The target is a CRM domain-containing protein, or one domain of it: MIQLSSKERAFLRKLAHNLEPIVRIGKDGIDENVLKSIAEVVKKRELIKVKILQNSSVEIDREMADEIARDTKSVFVDRIGKILIFFKPKTTKDAKITPEFNEFRKSRKNKR

The starting binder is a nanobody, numbered sequentially along its chain rather than by an antibody scheme: EVQLVESGGGLVQAGGSLRLSCVASGIIKKDDVMAWYRQPPGNERDWVATIIRDVTQYADSVKGRFTVSRDNAKNTLYLQMNSLEPEDTATYYCWDDERKIWGQGTLVTVSS

Predicted structure:
Amino acid sequence: MIQLSSKERAFLRKLAHNLEPIVRIGKDGIDENVLKSIAEVVKKRELIKVKILQNSSVEIDREMADEIARDTKSVFVDRIGKILIFFKPKTTKDAKITPEFNEFRKSRKNKR
Amino acid sequence: EVQLVESGGGLVQAGGSLRLSCVASGIIKKDDVMAWYRQPPGNERDWVATIIRDVTQYADSVKGRFTVSRDNAKNTLYLQMNSLEPEDTATYYCWDDERKIWGQGTLVTVSS
């Protein structure tokens, strides 16, 4: 599991800006279907938004968001209001987000 | 240029059932994210259900009553709607999240 710097989180937040939420958390909270949905879609899409619906009873702090990430083999990027952002690096050549992230990370490590 | 065509809408009494179909003009892969949305008269388009491979999610208002499924051999997404209520009255839209395309919609009217 990779760790993200604050600048890496900001970079991923910027890339996520125009994404629509794909997975939703309703009144049943974070159940098996939510976790399975996150795991499936983040594997394919690399960077996803999860929306906490207004009727959800779940209070999602940083610790819970990190737990969701662990259970879905992804990394928690940030929360913006009712939106959670998760990232999973993809190593196949059809990856779209991961190459940009790796280049950003590489350029940060090569700064003088 | 894939197109989505919904069908199966109509007038139904409360407590009744309908099955909506969404036929794609191109190949739908098993890992394509597909969804149903609905737009009640004079309101915003609301999320109803999502299918990701074999994993499904439902809006709380339809959970237990609606079932999303797909037949990849027929390039068709289905929405089985049972125990319909007047609040289910809406135009139902099929959404292909891979291609970012909407169907034309099919009107469902549930009378009391």

The site centres on a helical stretch of the target that presents Asn33, Lys36, Ser37, Glu40 and Val41, followed by the basic pair Lys44 and Arg45. Beside it lie Ile22, a strand carrying Arg24, and a loop through Gly26, Lys27 and Asp28. Acidic residues of the nanobody's CDR1 and CDR3 face the basic pair, CDR2 lies against the helix, and the framework meets the strand and loop. All structures and effects described here come from computation, not from experiment.

The first step puts glutamate in place of Thr50 and histidine in place of Thr56, both in CDR2. Thr50 only grazes the target's Ile22 and Arg24, and Thr56 its Asn33. The pair is predicted to weaken binding greatly, and the starting sequence remains the working design. Glu50 does form a salt bridge with Arg24, while His56 stays marginal. One possible explanation is that a charge in this sheltered spot costs more in lost hydration than the bridge repays.

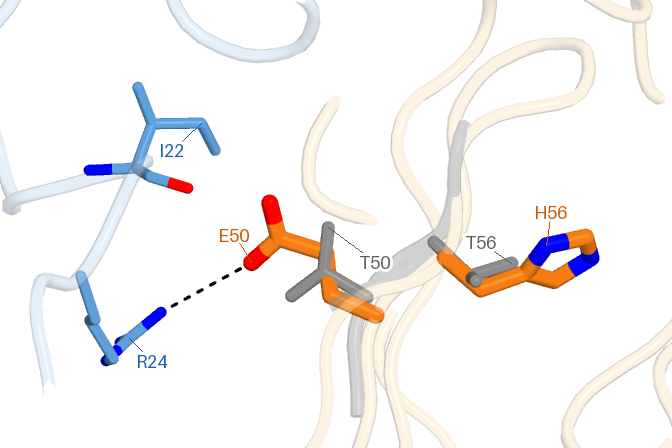
Glutamate in place of Thr50 and histidine in place of Thr56 near target Ile22 and Arg24, with old side chains gray, new ones orange and target residues blue. Here and below, any dashes link polar atoms that lie close in one sampled model; only those that persist from model to model count as bonds in the text.

Next come asparagine in place of Arg53 in CDR2 and aspartate in place of Glu98 in CDR3. Arg53 forms a salt bridge with the target's Glu40, and Glu98 with its Lys44 and Arg45. This variant is predicted to bind more tightly and becomes the working design. Asn53 hydrogen-bonds to Glu40, Asp98 keeps the salt bridges, and binder Ile52 now packs against Glu40. Shorter side chains may hold the same partners with less loss of freedom, though neither mutation can be credited alone.

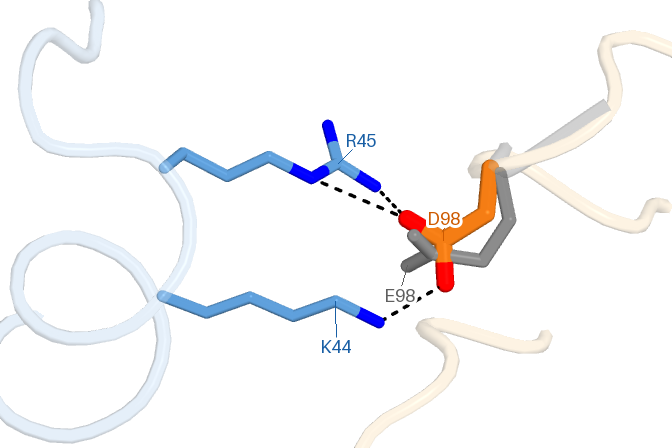
Aspartate in place of Glu98, with target Lys44 and Arg45.

Tyrosine in place of Thr56 is then combined with glutamate in place of Asp97. Thr56 brushes the target's Asn33 and Ser37, and Asp97, in CDR3, pairs with its Arg45. Predicted affinity is much lower. Tyr56 makes little contact, while Glu97 keeps the salt bridge and adds packing on Ile22 and Arg45 and a backbone hydrogen bond to Arg45. Binder Val33 loses its contact with Ile22, but the contacts hardly account for so large a drop.

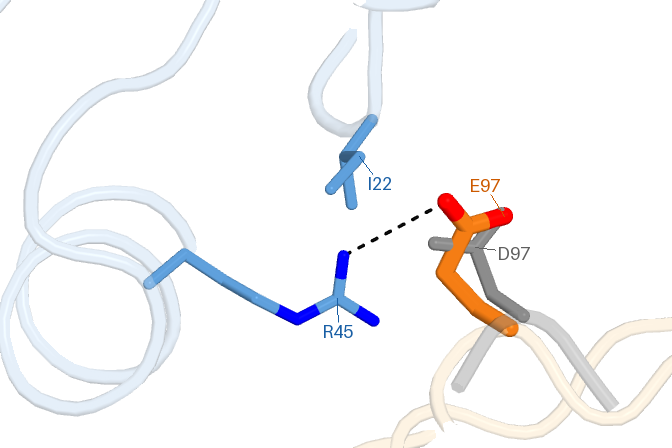
Glutamate in place of Asp97, with target Ile22 and Arg45.

The following step introduces phenylalanine in place of Asp32 in CDR1 and threonine in place of Ile52. Asp32 is salt-bridged to target Lys44, and Ile52 rests on Glu40 and Val41. Predicted affinity is essentially unchanged, so the working design stands. Phe32 only skims Lys44, and Thr52 only skims Val41. The bridge from Asp32 may be dispensable because binder Asp31 and Asp98 engage the same lysine.

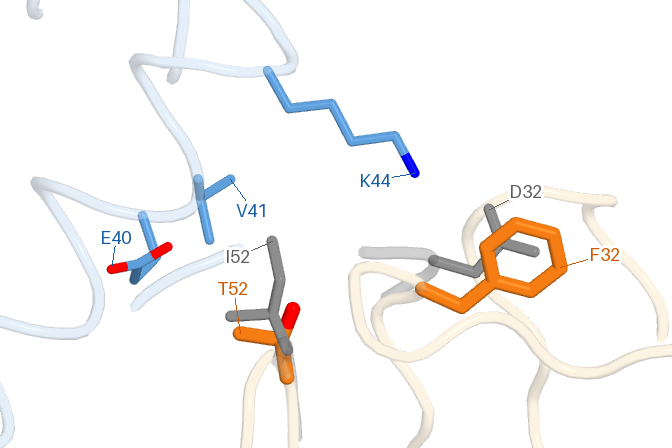
Threonine in place of Ile52 and phenylalanine in place of Asp32, with target Glu40, Val41 and Lys44.

Isoleucine in place of Val55 comes with tryptophan in place of Asp97. Val55, in CDR2, packs against the target's Lys36 and Ser37, and Asp97 supplies its bridge to Arg45. The variant is predicted to bind about as well as the working design and is not kept. Trp97 spreads over target Leu19, Ile22 and Arg45 and hydrogen-bonds to the backbone of Glu20, while Ile55 packs only on Lys36. The new nonpolar contact plausibly offsets the lost charge pairs, including that between binder Asp98 and target Lys44.

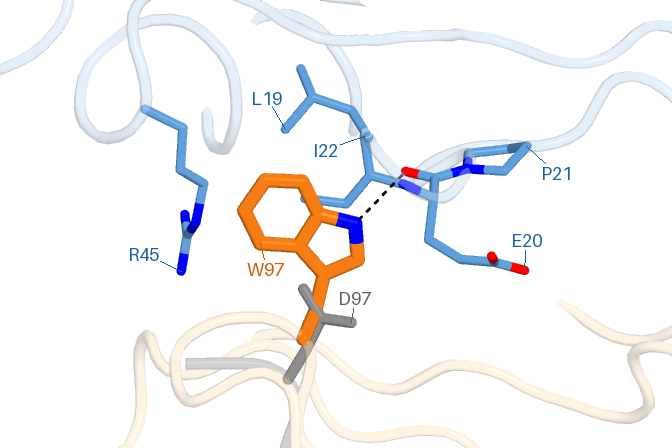
Tryptophan in place of Asp97, with target Leu19, Glu20, Ile22 and Arg45.

Another step tries valine in place of Ile52 and glutamate in place of Asp98, changing the residues that meet the target's Glu40 and Val41 and its basic pair, respectively. These mutations are predicted to weaken binding. Each new side chain keeps the old partners, so the contacts offer no explanation. Since a step that included threonine at 52 was neutral, suspicion leans toward the return to the longer acid at 98.

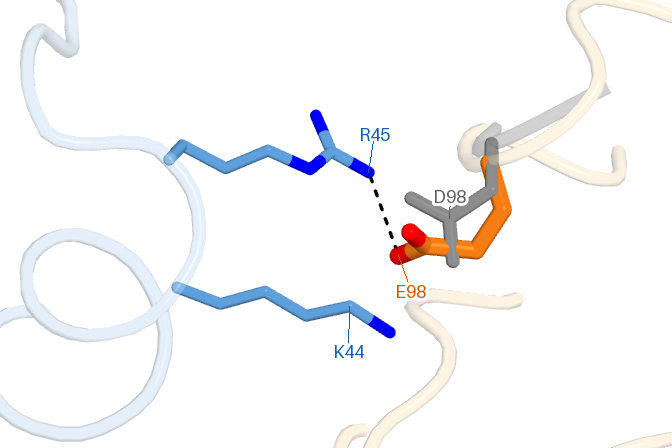
Glutamate in place of Asp98, with target Lys44 and Arg45.

Tyrosine in place of Lys29 is paired with asparagine in place of Gln57. Lys29, in CDR1, has no lasting contact with the target. Gln57, in CDR2, hydrogen-bonds to the backbone of target Arg24 and packs on Ser37. No appreciable change in binding is predicted, and neither mutation is retained. Tyr29 also stays clear of the target. Asn57 packs on target Asn33 and hydrogen-bonds to Ser37, and the backbone of binder Thr56 bonds to Asn33, apparently an even exchange of polar contacts.

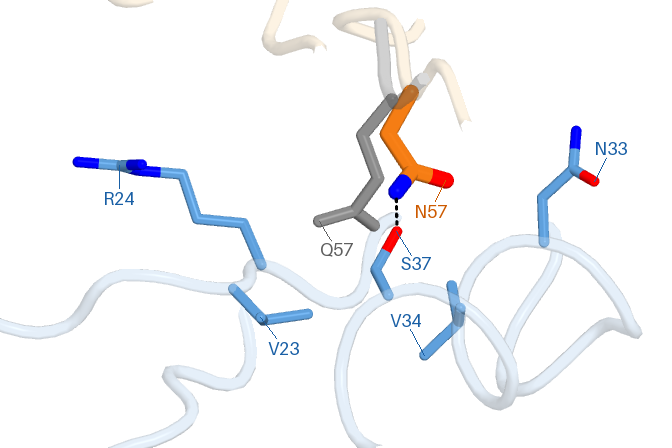
Asparagine in place of Gln57, with target Arg24, Asn33 and Ser37.

Then come tyrosine in place of binder Val33 and glycine in place of Asn53. Val33, in CDR1, lies against target Ile22, and Asn53 donates its hydrogen bond to Glu40. The variant is predicted to bind far more weakly. Tyr33 keeps the packing and adds hydrogen bonds to Arg24 and the backbone of Ile22, but Gly53 scarcely reaches Glu40. Losing that bond and loosening CDR2 may outweigh the additions, or the ring may be too bulky.

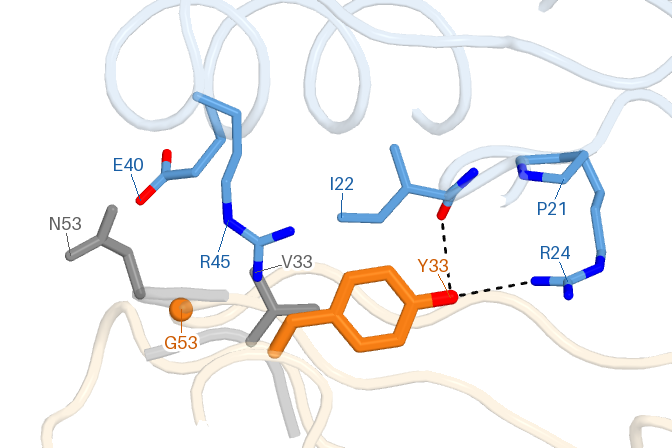
Tyrosine in place of Val33 and glycine in place of Asn53, with target Ile22, Arg24 and Glu40.

The next step sets glutamine in place of binder Asp31 and serine in place of Asp98. Asp31, in CDR1, holds target Lys44 through packing, a salt bridge and a backbone hydrogen bond, and Asp98 bridges Lys44 and Arg45. Predicted affinity falls steeply. The complex has no reliable modelled arrangement, so new contacts cannot be assigned. Neutralizing both acids probably removes much of the attraction to the basic pair.

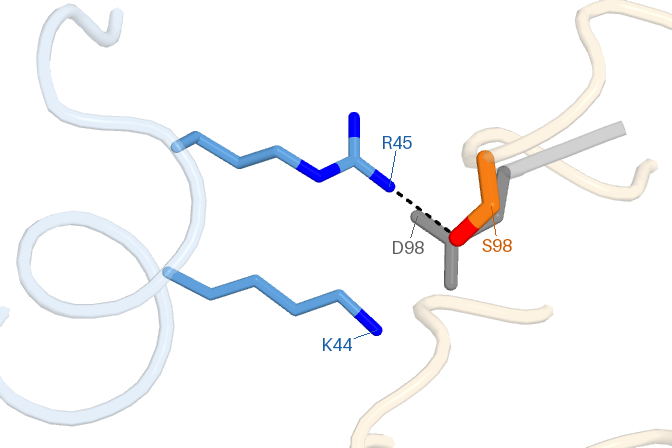
Serine in place of Asp98, with target Lys44 and Arg45.

Serine in place of binder Asp31 is tried with proline in place of Ile52, altering the grip on target Lys44 and the packing on Glu40 and Val41. Together they are predicted to weaken binding severely. Ser31 hydrogen-bonds to Lys44 but cannot form a salt bridge. Pro52 packs only on Val41, and binder Val55 and Gln57 come away from target Ser37. The lost charge and a proline-induced shift of CDR2 are both plausible causes.

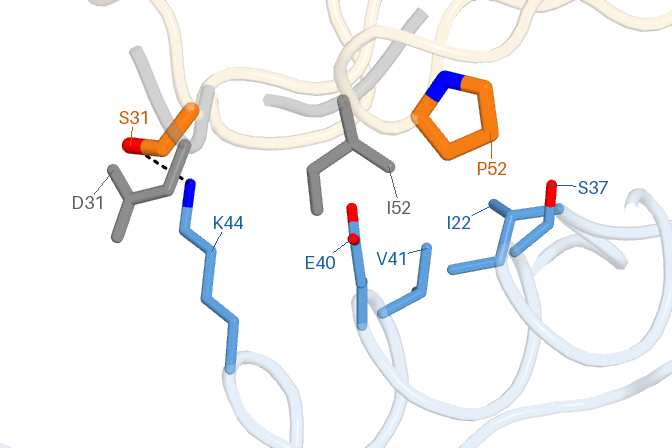
Proline in place of Ile52 and serine in place of Asp31, with target Ser37, Glu40, Val41 and Lys44.

Tyrosine in place of Asn53 follows, with asparagine in place of Thr56. Asn53 is bonded to target Glu40, whereas Thr56 sits at the fringe near Asn33 and Ser37. Predicted affinity is lower. Asn56 remains peripheral, and Tyr53 packs on Glu40 without a hydrogen bond, which suggests that this carboxylate is better served by a well-placed donor than by a ring.

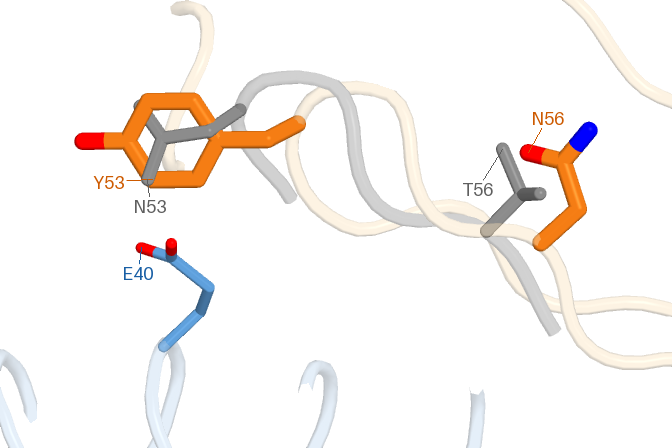
Tyrosine in place of Asn53 and asparagine in place of Thr56, with target Glu40.

A further step brings histidine in place of Asn53 and glycine in place of Asp98, whose partners on the target are Glu40 and the basic pair, respectively. Much weaker binding is predicted. His53 finds no stable contact, and Gly98 barely reaches Arg45. Binder Asp31 also loses its backbone bond to Lys44, and the packing of Ile52 on Glu40 and Gln57 on Ser37 disappears. Releasing both polar anchors seems to loosen their neighbours too.

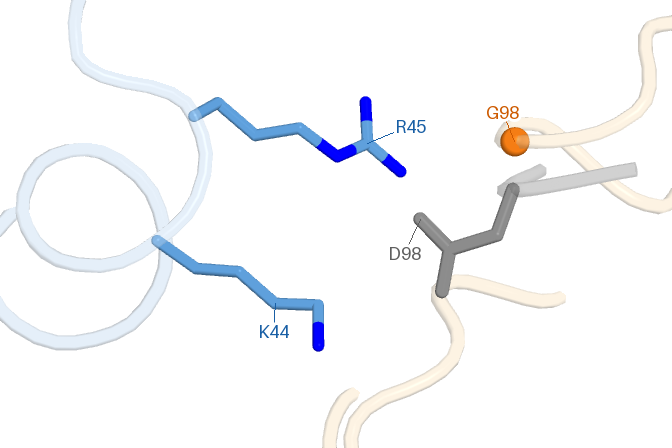
Glycine in place of Asp98, with target Lys44 and Arg45.

Tyrosine in place of Gln57 is next, alongside glutamate in place of Asp98. Gln57 spans the target's Arg24 backbone and Ser37, and Asp98 engages Lys44 and Arg45. The design is predicted to bind far more weakly, and no trustworthy binding geometry emerges. Glu98 was compatible with a defined complex earlier, so the likelier disruption is the large ring at 57, between the target's strand and helix.

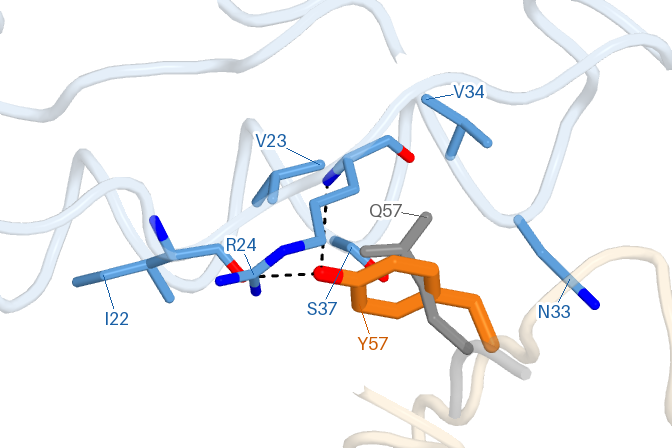
Tyrosine in place of Gln57, with target Arg24, Asn33, Val34 and Ser37.

Alanine in place of Val55 is then joined by asparagine in place of Gln57. Val55 packs on target Lys36 and Ser37, and Gln57 touches Ser37 and the Arg24 backbone. The mutations are predicted to strengthen binding, and both enter the working design. Ala55 contacts Glu40 as well as Lys36 and Ser37, and Asn57 keeps the bond to Arg24. The backbone of binder Thr56 now bonds to Ser37, Asn53 packs on Glu40, and Ile52 reaches Lys44. Smaller side chains appear to let CDR2 settle closer to the helix. Asn57 brought no gain alongside Tyr29, which points to Ala55 or to the combination.

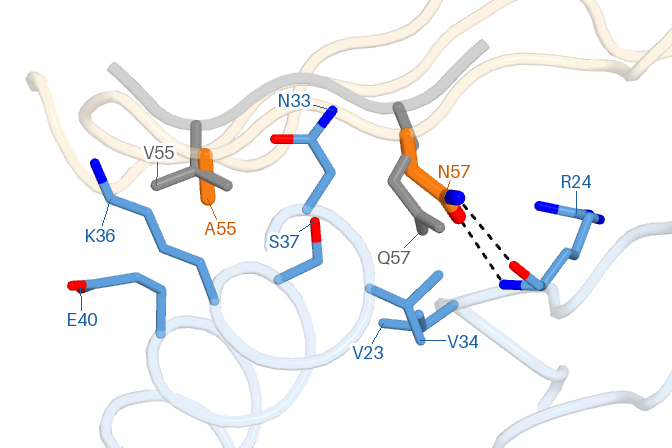
Asparagine in place of Gln57 and alanine in place of Val55, with target Arg24, Lys36, Ser37 and Glu40.

The same positions then receive phenylalanine in place of Ala55 and aspartate in place of Asn57. Ala55 sits against the target helix, and Asn57 bonds to the backbone of target Arg24. Predicted affinity drops sharply, and the binder cannot be placed with confidence. The ring may crowd the helix, and aspartate, unlike the amide, cannot donate a hydrogen bond to a backbone carbonyl.

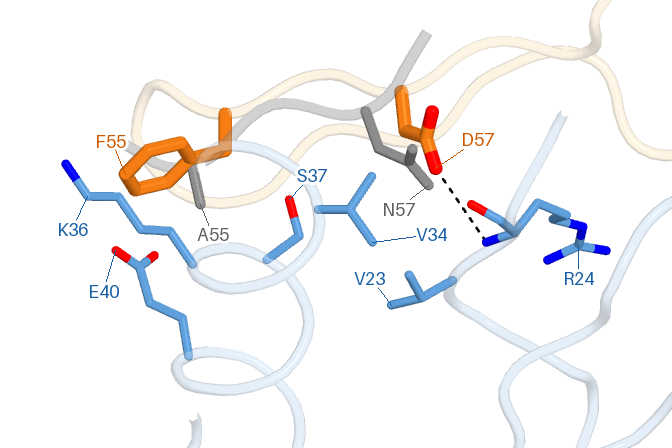
Phenylalanine in place of Ala55 and aspartate in place of Asn57, with target Arg24, Lys36, Ser37 and Glu40.

Proline in place of Asp54 accompanies glutamate in place of Asp97. Asp54, in CDR2, makes no consistent target contact, while Asp97 packs on target Ile22 and pairs with Arg45. This step is predicted to weaken binding considerably. Pro54 stays off the target and Glu97 keeps the old partners, but binder Asn53 loses its bond to Glu40, Asp31 its bridge to Lys44, and Ile52 its packing there. Proline may distort the loop, although Glu97 has now figured in two large predicted losses.

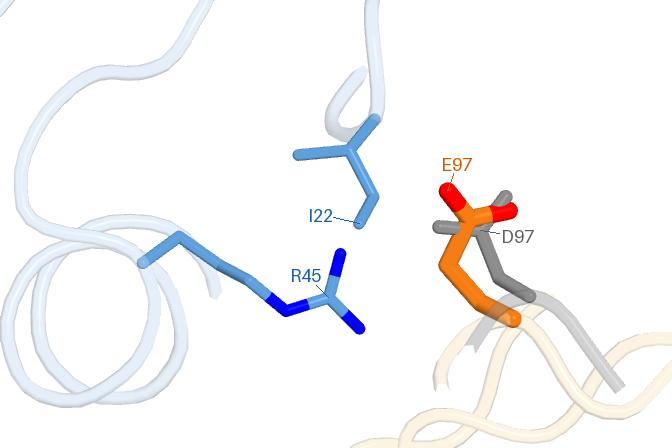
Glutamate in place of Asp97, with target Ile22 and Arg45.

Phenylalanine in place of Ala55 is also tried with asparagine in place of Asp97. Ala55 contacts the target's Lys36, Ser37 and Glu40, and Asp97 its Ile22 and Arg45. The variant is predicted to bind more weakly. Asn97 trades the salt bridge for a hydrogen bond, and Phe55 packs on Lys36 and Glu40 but leaves Ser37. Binder Thr56 loses its bond to Ser37, and Asn57 switches from Arg24 to Ser37, while framework Tyr37 bonds to Arg24. The ring probably displaces CDR2, and the missing charge may contribute.

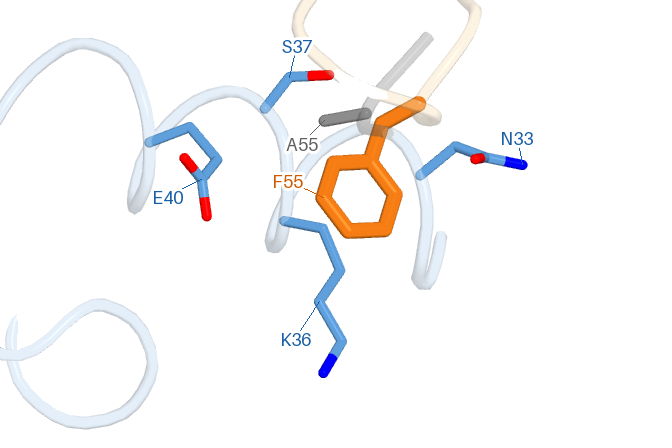
Phenylalanine in place of Ala55, with target Lys36, Ser37 and Glu40.

The best design overall therefore carries Asn53, Ala55, Asn57 and Asp98. Its interface is modelled with confidence, and it is predicted to bind much more tightly than the starting nanobody: EVQLVESGGGLVQAGGSLRLSCVASGIIKKDDVMAWYRQPPGNERDWVATIINDATNYADSVKGRFTVSRDNAKNTLYLQMNSLEPEDTATYYCWDDDRKIWGQGTLVTVSS

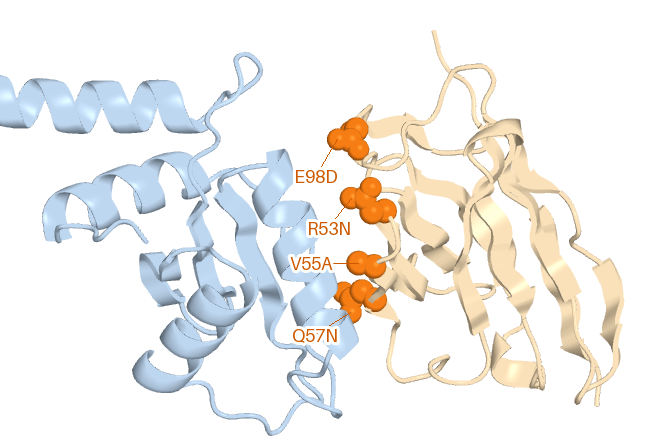
The whole final complex, with the target pale blue, the binder pale orange and the side chains that differ from the start as orange spheres.

For this target, the predictions favor short acidic side chains facing Lys44 and Arg45, above all aspartate at binder positions 31 and 98. Asp32 appears more expendable. At 97, aspartate suits Arg45, and tryptophan may be an even trade through wider packing. Along the target helix, the favored CDR2 is compact: isoleucine at 52 over Val41, asparagine at 53 donating to Glu40, alanine at 55 against Lys36 and Ser37, and asparagine at 57 reaching the Arg24 backbone. Binder Val33 on Ile22 and the framework's Trp47, Asp60 and Lys63 on the strand and loop complete the interface, though those framework positions were not varied.

The predictions argue against neutralizing binder position 31 or 98, using glutamate at 50, 97 or 98, placing rings at 53, 55, 56 or 57, and putting proline or glycine into CDR2 at the positions tried. Because the mutations came in pairs, each warning is an inference. Overall, close fit with short, chemically matched side chains is favored over added bulk.